The target is an oxidoreductase from the Terrabacteria group, or possibly a single domain of that protein.

Target sequence: MARTVADVMTSHPATVEADQPVSVAASLMRDNDTGAVIVNDNGRIKGIVTDRDITVRVTADERGPDTPVRDACSPSVEAVGPDTSIDQAVQLMRTHAVRRLPVVEDGRAVGVVSLGDLAMERDPNSALADISAAEGNR

The site is largely helical. On the target, it takes in the stretch from Val22 to Gly35, a second stretch from Asp51 to Pro65, and Arg99 and Arg100. The binder is a 68-residue minibinder that faces this site with its second and third helices and a loop.

Starting binder sequence: SAEIDAEQRQVEAEHEEMKKHADEKPFGREIVMLIQIVIRALRRSRSPEERRAHLELIRLFIERFARQ

Modelled complex:
Amino acid sequence: MARTVADVMTSHPATVEADQPVSVAASLMRDNDTGAVIVNDNGRIKGIVTDRDITVRVTADERGPDTPVRDACSPSVEAVGPDTSIDQAVQLMRTHAVRRLPVVEDGRAVGVVSLGDLAMERDPNSALADISAAEGNR
Amino acid sequence: SAEIDAEQRQVEAEHEEMKKHADEKPFGREIVMLIQIVIRALRRSRSPEERRAHLELIRLFIERFARQ
Repeated sequence: MARTVADVMTSHPATVEADQPVSVAASLMRDNDTGAVIVNDNGRIKGIVTDRDITVRVTADERGPDTPVRDACSPSVEAVGPDTSIDQAVQLMRTHAVRRLPVVEDGRAVGVVSLGDLAMERDPNSALADISAAEGNR
Repeated sequence: SAEIDAEQRQVEAEHEEMKKHADEKPFGREIVMLIQIVIRALRRSRSPEERRAHLELIRLFIERFARQ
């Protein structure tokens, strides 16, 4: 009965470099059946970029697919460890109004945990269901 | 190309159908809005590369809607 992010996260997340085109990030999302990829910059985790980020921050501004990922990614990243409890991860998502958190161990991305992953492990009447119904999710 | 034009017609038709069911899904309205943003950009695109990139993104959102 383990209840940590490691139990529910997507392991071995796809990664993209911050200076690569958003089209590369979108292709990785398609190829890995995910809405998010980890952004690296100089060997360090800079954040996460999502298909929503690309749409809102690149496509809506009529910028092309060659736009660097750094221009689309979320400016702040709150990471969790693999031993972080599911309840703590949910609270961080609520606090930062995000649907995904990078899971980091020893400075390296080992996974991504999503609101959907957590909802499947929790009672549908939890606070997680309220976040899922809210408009303006990122 | 004829293939890109056909795919564009297909995703636009699928988007119109999704609008009818947007309230039935937890994030349906948001996904419908995101697709509309990309369709607008797709209609303005001239190069096949840009059109394919937009279509790829629309397909990601269509699949997300369906999985709800």

None of these binders has been made or tested, so all structures and binding effects are predictions. Each candidate is built from the baseline, the best design so far, and compared with it.

Leu34, in the binder's second helix, rests against the target's Arg52 and Thr55. Is Leu34→Phe predicted to improve on the baseline?

Prediction: No, it is a large step backward. The candidate cannot be placed on the target with confidence, so its contacts are uncertain. A rigid aromatic ring may be too bulky for the space leucine fills.

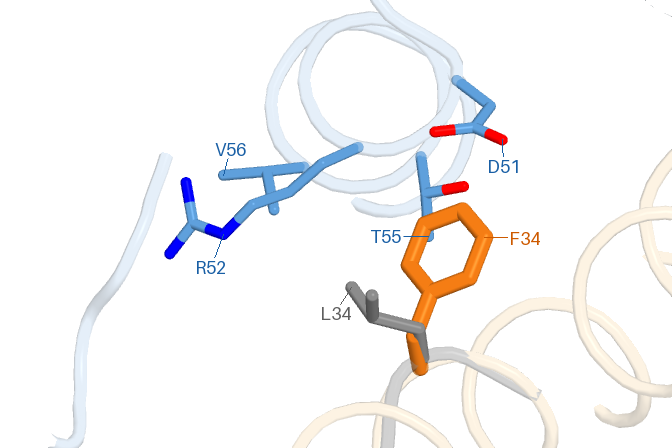
Leu34→Phe is overlaid on the baseline's pose, with the old side chain gray, the new one orange, and target residues Asp51, Arg52, Thr55 and Val56 blue. Each close-up shows one of several predicted models, with close polar atoms joined by dashes; a bond that most other predictions lack is treated as absent in the text.

Phe61, in the binder's third helix, lies against the target's Asp51 and Thr55. Does Phe61→Gln retain, exceed or fall short of the baseline's predicted binding?

Prediction: It falls short. No reliable bound arrangement emerges. The smaller, polar glutamine probably cannot replace the broad packing surface of the ring.

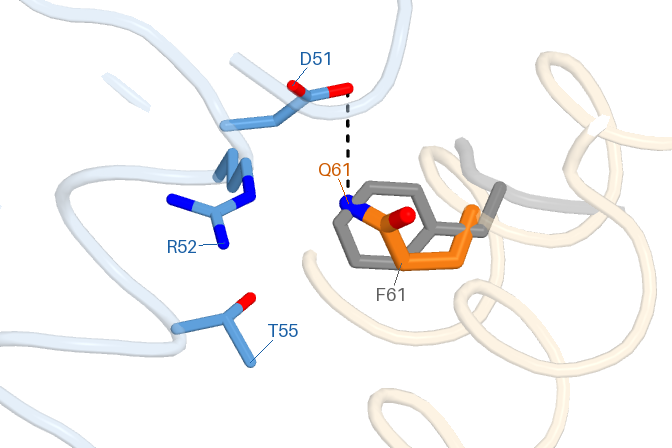
Phe61→Gln is shown with target residues Asp51, Arg52 and Thr55.

Glu63, also in the binder's third helix, sits near the target's Asp33, another negative charge. Is Glu63→Arg expected to be an improvement?

Prediction: Yes, a large one, and it becomes the baseline. Arg63 forms a salt bridge with Asp33, and the binder's Glu56 gains a hydrogen bond to the target's backbone at Ser27. Turning repulsion into attraction is the likely source of the gain.

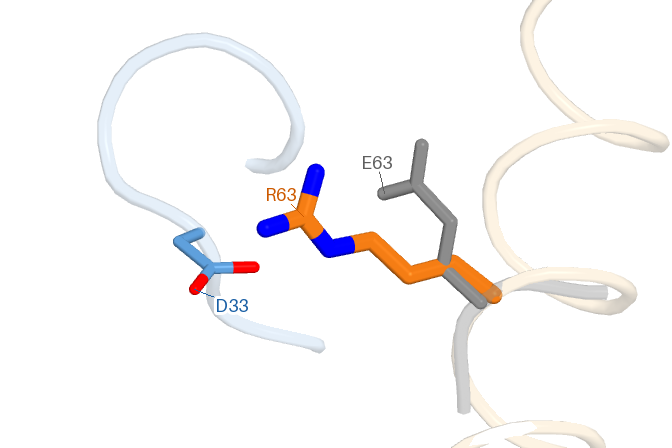
Glu63→Arg is shown with target residue Asp33.

Leu60, in the binder's third helix, nestles against the target's Met29 and Arg30. Does Leu60→Lys improve the predicted affinity?

Prediction: No, computed affinity drops sharply. The binder finds no convincing position on the target. Lysine would put a positive charge beside Arg30 and weaken the hydrophobic contact with Met29, and either could account for the loss.

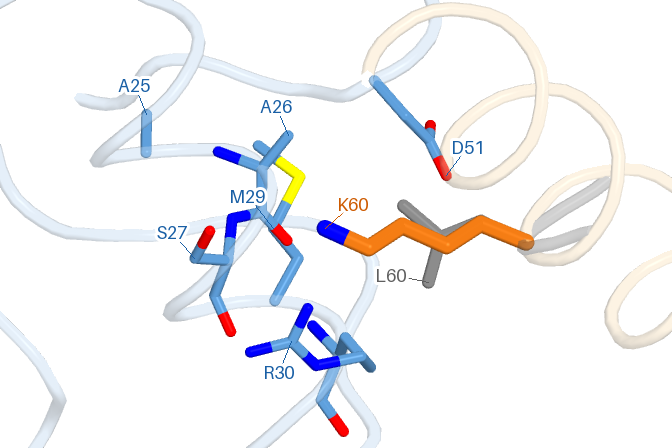
Leu60→Lys is overlaid on the baseline's pose, near target residues Ala26, Met29, Arg30 and Asp51.

In the binder's second helix, Glu30 forms salt bridges with the target's Arg52 and Arg99, while Ala41 only grazes the target's Thr59. Would Glu30→Thr/Ala41→Ser loosen the modelled grip?

Prediction: Yes, the grip is expected to loosen greatly. Thr30 makes no lasting contact, Ser41 still grazes Thr59, and the binder's Arg64 now lies near the like-charged target Arg99. The lost salt bridges are a plausible cause, though the effects of the two mutations cannot be separated.

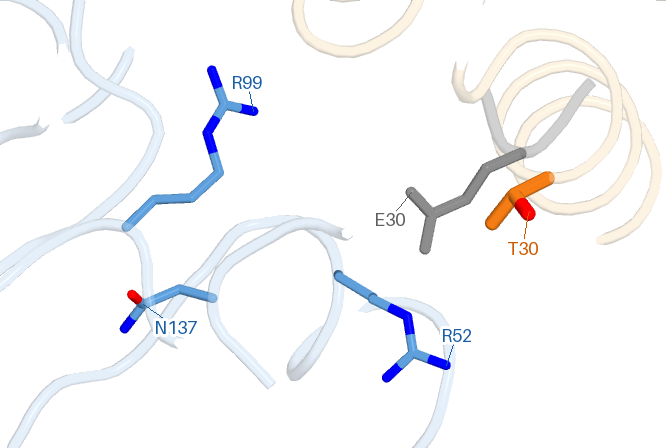
Glu30→Thr is shown with target residues Arg52, Arg99 and Asn137.

Phe27, in the binder's loop, leans on the target's Arg99 and Ser132. Is Phe27→Asp predicted to improve on the baseline?

Prediction: Yes, it is an improvement and is carried forward. Asp27 holds no steady contact in this model, so direct contacts do not explain the gain. A negative charge may suit the surroundings of Arg99, and an exposed loop may accommodate a polar residue better.

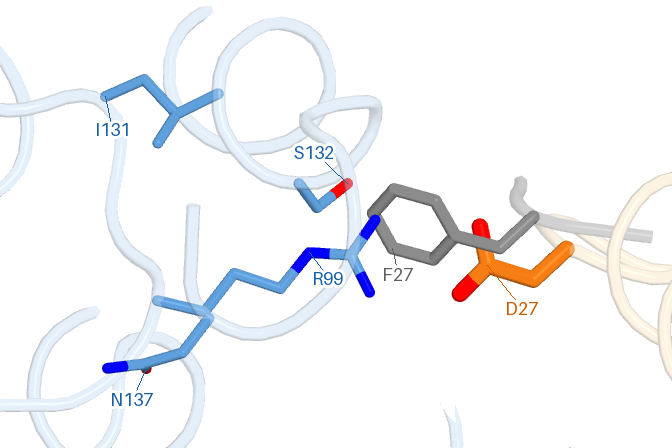
Phe27→Asp is shown with target residues Arg99, Ile131, Ser132 and Asn137.

Leu57, in the binder's third helix, touches the target's Asp51. Does Leu57→Tyr retain, exceed or fall short of the baseline's computed binding?

Prediction: It falls far short. The complex no longer has a trustworthy arrangement. Tyrosine's ring and hydroxyl probably need more room than this part of the interface offers.

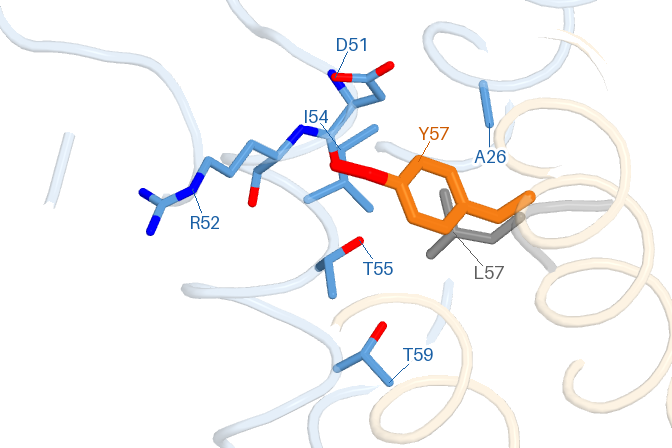
Leu57→Tyr is shown with target residues including Ala26, Asp51, Ile54 and Thr55.

The binder's Arg63 pairs with the target's Asp33 in a salt bridge. Is Arg63→Tyr expected to be an improvement?

Prediction: No, it is a step backward. Tyr63 lies against Asp33 without pairing charges, and the binder's Glu56 loses its packing against target Arg30 and its hydrogen bond to the backbone of target Ser27. Arginine outranks both glutamate and tyrosine here, which suggests that the positive charge itself matters.

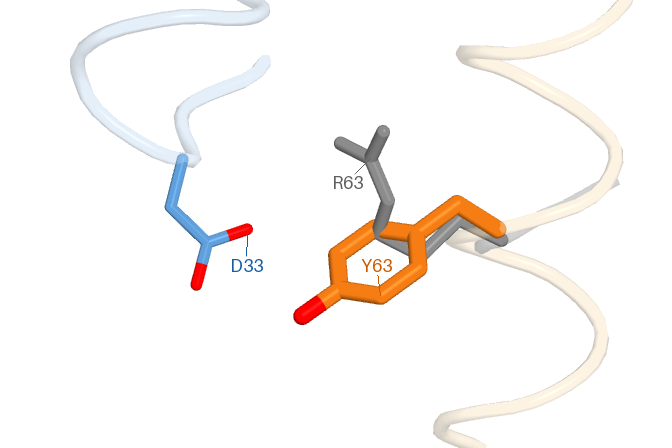
Arg63→Tyr is shown with target residue Asp33.

In the current baseline, the binder's Glu30 makes a salt bridge with the target's Arg52. Does Glu30→Leu improve the predicted affinity?

Prediction: No, modelled affinity drops steeply. Leu30 still touches Arg52, but the charge pair is gone, as is the one between binder Arg44 and target Glu62. Hydrophobic contact seems a poor substitute for an acid at this position.

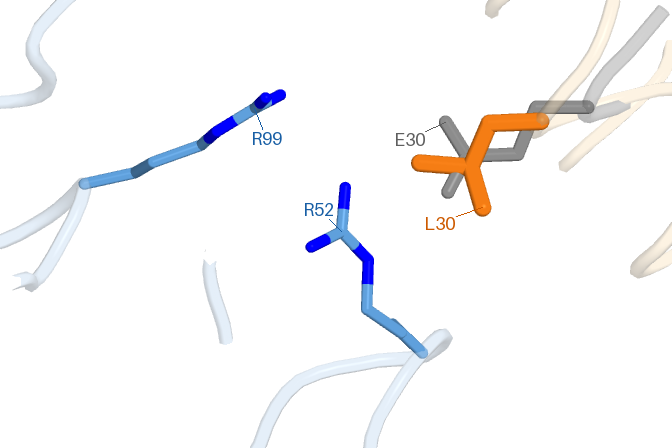
Glu30→Leu is shown with target residues Arg52 and Arg99.

Glu56, in the binder's third helix, hydrogen bonds to the side chain and backbone of target Ser27, and meets target Arg30 through packing and a salt bridge. Would Glu56→Lys loosen the modelled grip?

Prediction: No, the expected grip stays about the same, and the baseline stands. Lys56 sits near the like charge of Arg30, but it touches the target's Ala26 and hydrogen bonds to its Ser27 and the backbone of its Ser23. These contacts may offset the charge reversal.

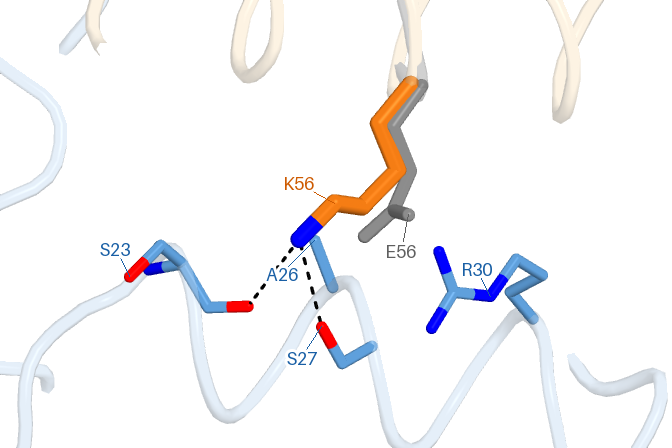
Glu56→Lys is shown with target residues Ser23, Ala26, Ser27 and Arg30.

Ala53, in the binder's third helix, touches the target's Pro65, and a turn away Glu56 engages the target's Ser27 and Arg30. Is Ala53→Phe/Glu56→Leu predicted to improve on the baseline?

Prediction: Yes, it is an improvement, and both mutations are kept. Phe53 spans the target's Val22, Ser23 and Pro65, while Leu56 rests on its Ala26 and Arg30. Binder Arg63 adds packing against target Asp33 and hydrogen bonds to the target's backbone at Met29 and Arg30. In exchange, binder Ile37 and Val38 stop packing against target Thr59, and binder Leu57 leaves target Asp51. A broader hydrophobic patch probably outweighs these losses, but neither mutation can be credited alone.

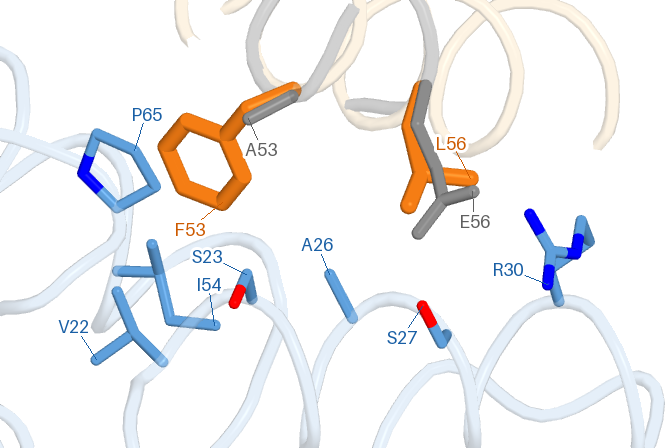
Ala53→Phe/Glu56→Leu is shown with target residues including Val22, Ser23, Ala26, Arg30 and Pro65.

Ile37, in the binder's second helix, contacts the target's Thr55 and Ala60, while Glu50, in its third, contacts the target's Pro65. Does Ile37→Val/Glu50→Asp retain, exceed or fall short of the baseline's predicted binding?

Prediction: It retains it, and the baseline is unchanged. Both shorter side chains keep the same partners, so the carbon each gives up appears dispensable.

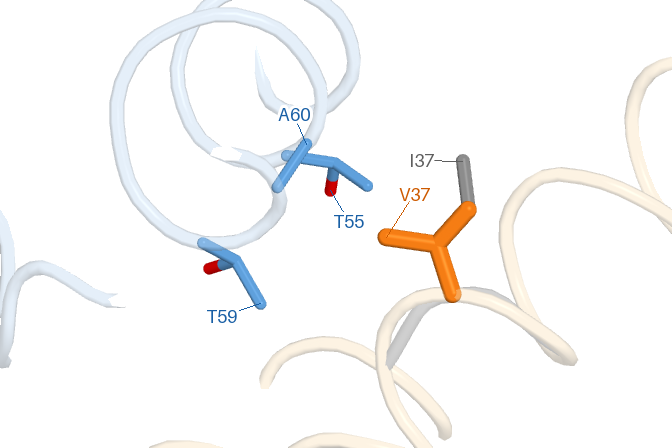
Ile37→Val is shown with target residues Thr55, Thr59 and Ala60.

The binder's Glu30 pairs with the target's Arg52, and its Leu34 lies against that arginine and target Thr55. Is Glu30→Asp/Leu34→Trp expected to be an improvement?

Prediction: No, it is a large step backward. Asp30 has no stable partner, Trp34 touches only Arg52, and the binder shifts on the target. Binder Leu60 now meets target Asp51, while binder Asp27 loses the salt bridge it makes with target Arg99 in the current baseline. Aspartate may be too short, tryptophan too large, or both.

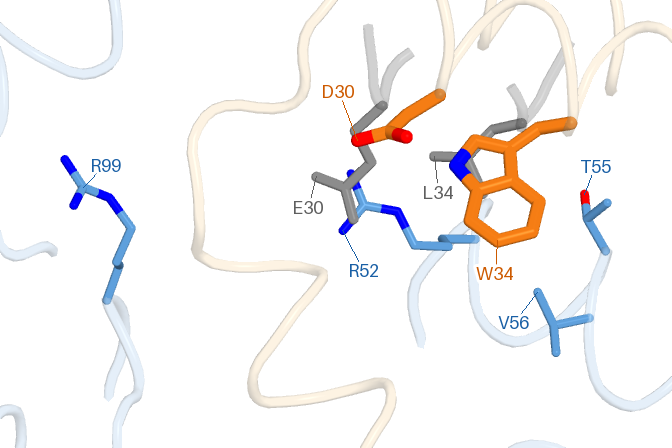
Glu30→Asp/Leu34→Trp is shown with target residues Arg52, Thr55, Val56 and Arg99.

In the binder's loop, Asp27 pairs with the target's Arg99. Does Asp27→Glu improve the predicted affinity?

Prediction: No, computed affinity is steady, and Asp27 stays. Glu27 makes the same salt bridge, perhaps because a loop can adjust to either length of acid.

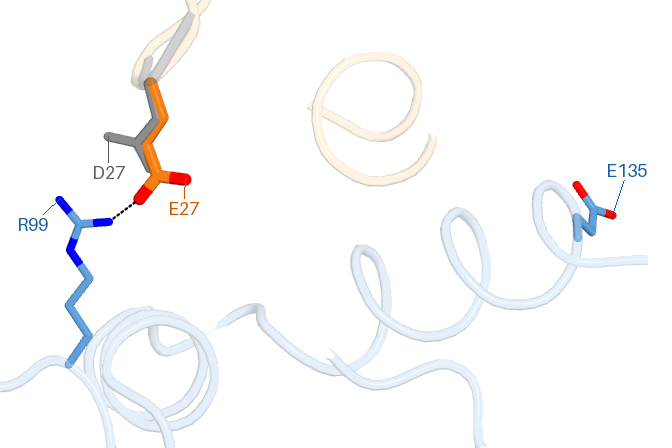
Asp27→Glu is shown with target residues Arg99 and Glu135.

The binder's Leu57 now rests against the target's Ile54. Would Leu57→Lys loosen the modelled grip?

Prediction: Yes, the grip is expected to loosen. Lys57 trades that packing for a hydrogen bond to target Thr59, which probably does not repay the cost of partly burying a charge. Together with the tyrosine result, this points to a need for a nonpolar side chain of moderate size.

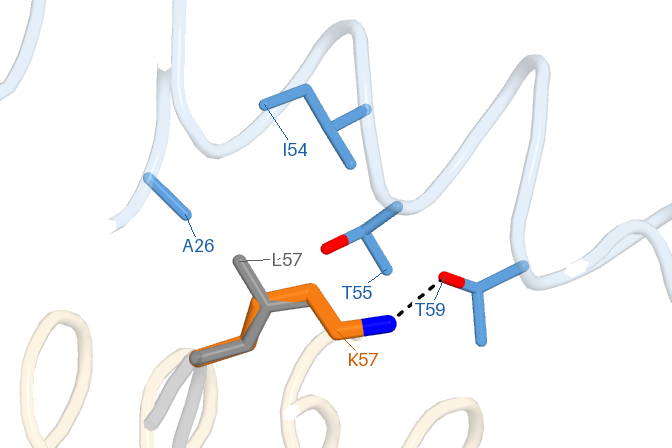
Leu57→Lys is shown with target residues Ala26, Ile54, Thr55 and Thr59.

The binder's Glu50 lies against the target's Pro65. Is Glu50→Leu predicted to improve on the baseline?

Prediction: No, the two are roughly equal, so Glu50 remains. Leu50 touches the same proline, suggesting that this contact does not depend on charge.

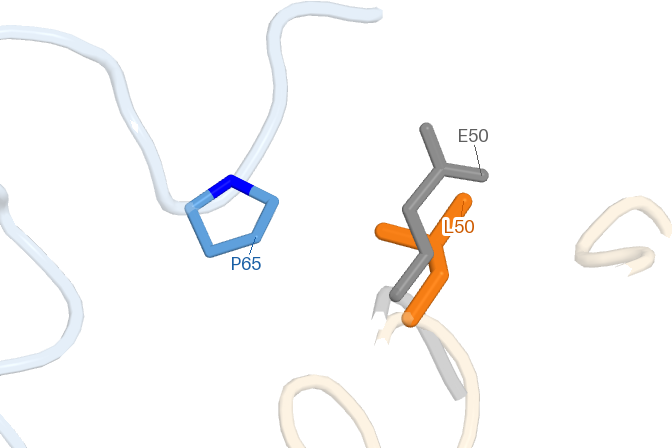
Glu50→Leu is shown with target residue Pro65.

Val38, in the binder's second helix, touches the target's Thr55, and binder Glu50 touches target Pro65. Does Val38→Ala/Glu50→Thr retain, exceed or fall short of the baseline's computed binding?

Prediction: It retains it, and neither mutation is kept. Ala38 only brushes target Thr59, Thr50 still meets Pro65, and binder Ile37 regains contact with Thr59. That neighboring contact may make up for alanine's small size.

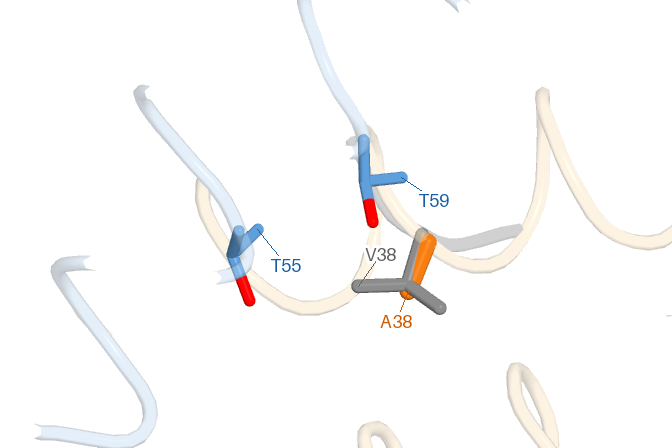
Val38→Ala is shown with target residues Thr55 and Thr59.

The binder's Val38 sits against target Thr55, while His54, in its third helix, just skims target Thr59. Is Val38→Ile/His54→Leu expected to be an improvement?

Prediction: No, it is on par, and the baseline holds. Ile38 keeps the Thr55 contact, Leu54 hardly reaches Thr59, and binder Phe61 loses a contact with target Arg52. The added hydrophobic surface seems to find little new to cover.

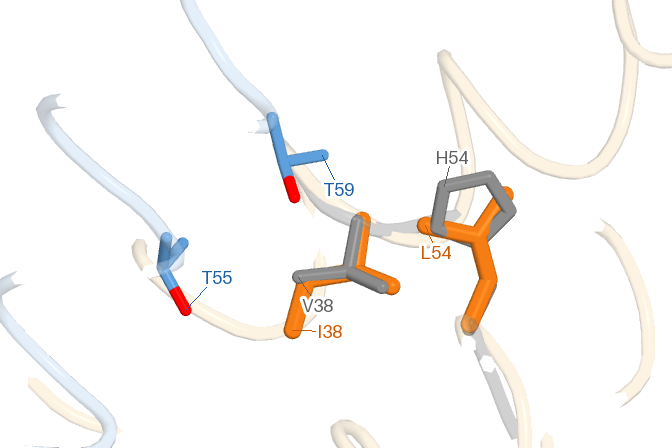
Val38→Ile/His54→Leu is shown with target residues Thr55 and Thr59.

The best design overall carries Phe27→Asp/Ala53→Phe/Glu56→Leu/Glu63→Arg. Its predicted binding is far better than that of the starting binder, and its interface is modelled with confidence.

Final binder sequence: SAEIDAEQRQVEAEHEEMKKHADEKPDGREIVMLIQIVIRALRRSRSPEERRFHLLLIRLFIRRFARQ

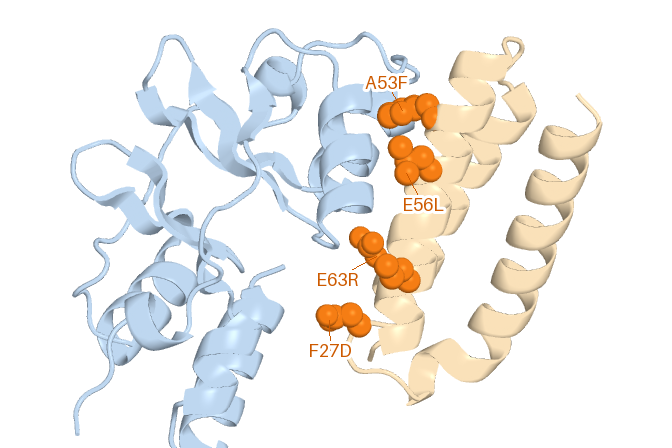
The final complex is shown with the target pale blue, the binder pale orange, and the side chains that differ from the start as orange spheres.

For this target, the predictions favor a closely fitted hydrophobic center bordered by complementary charges. The binder's Leu34, Leu57, Leu60 and Phe61 form that center, covering the target's Met29, Arg30, Asp51, Arg52, Ile54 and Thr55. Binder Phe53 and Leu56, favored as a pair, extend it toward the target's Val22, Ala26 and Pro65.

Around the center, the predictions favor arginine at binder position 63 facing target Asp33, glutamate at position 30 reaching target Arg52, and either acid at position 27 near target Arg99. Binder Arg44, Arg64 and Arg67 form modelled salt bridges with target Glu62, Asp51 and Asp33, respectively, though no candidate mutates them. Binder positions 37, 38, 50 and 54 tolerate the substitutions tried without gaining from them.

The predictions argue against aromatic bulk at binder positions 34 and 57, lysine at 57 or 60, a polar replacement for the ring at 61, and giving up the charge pairs at 30 and 63.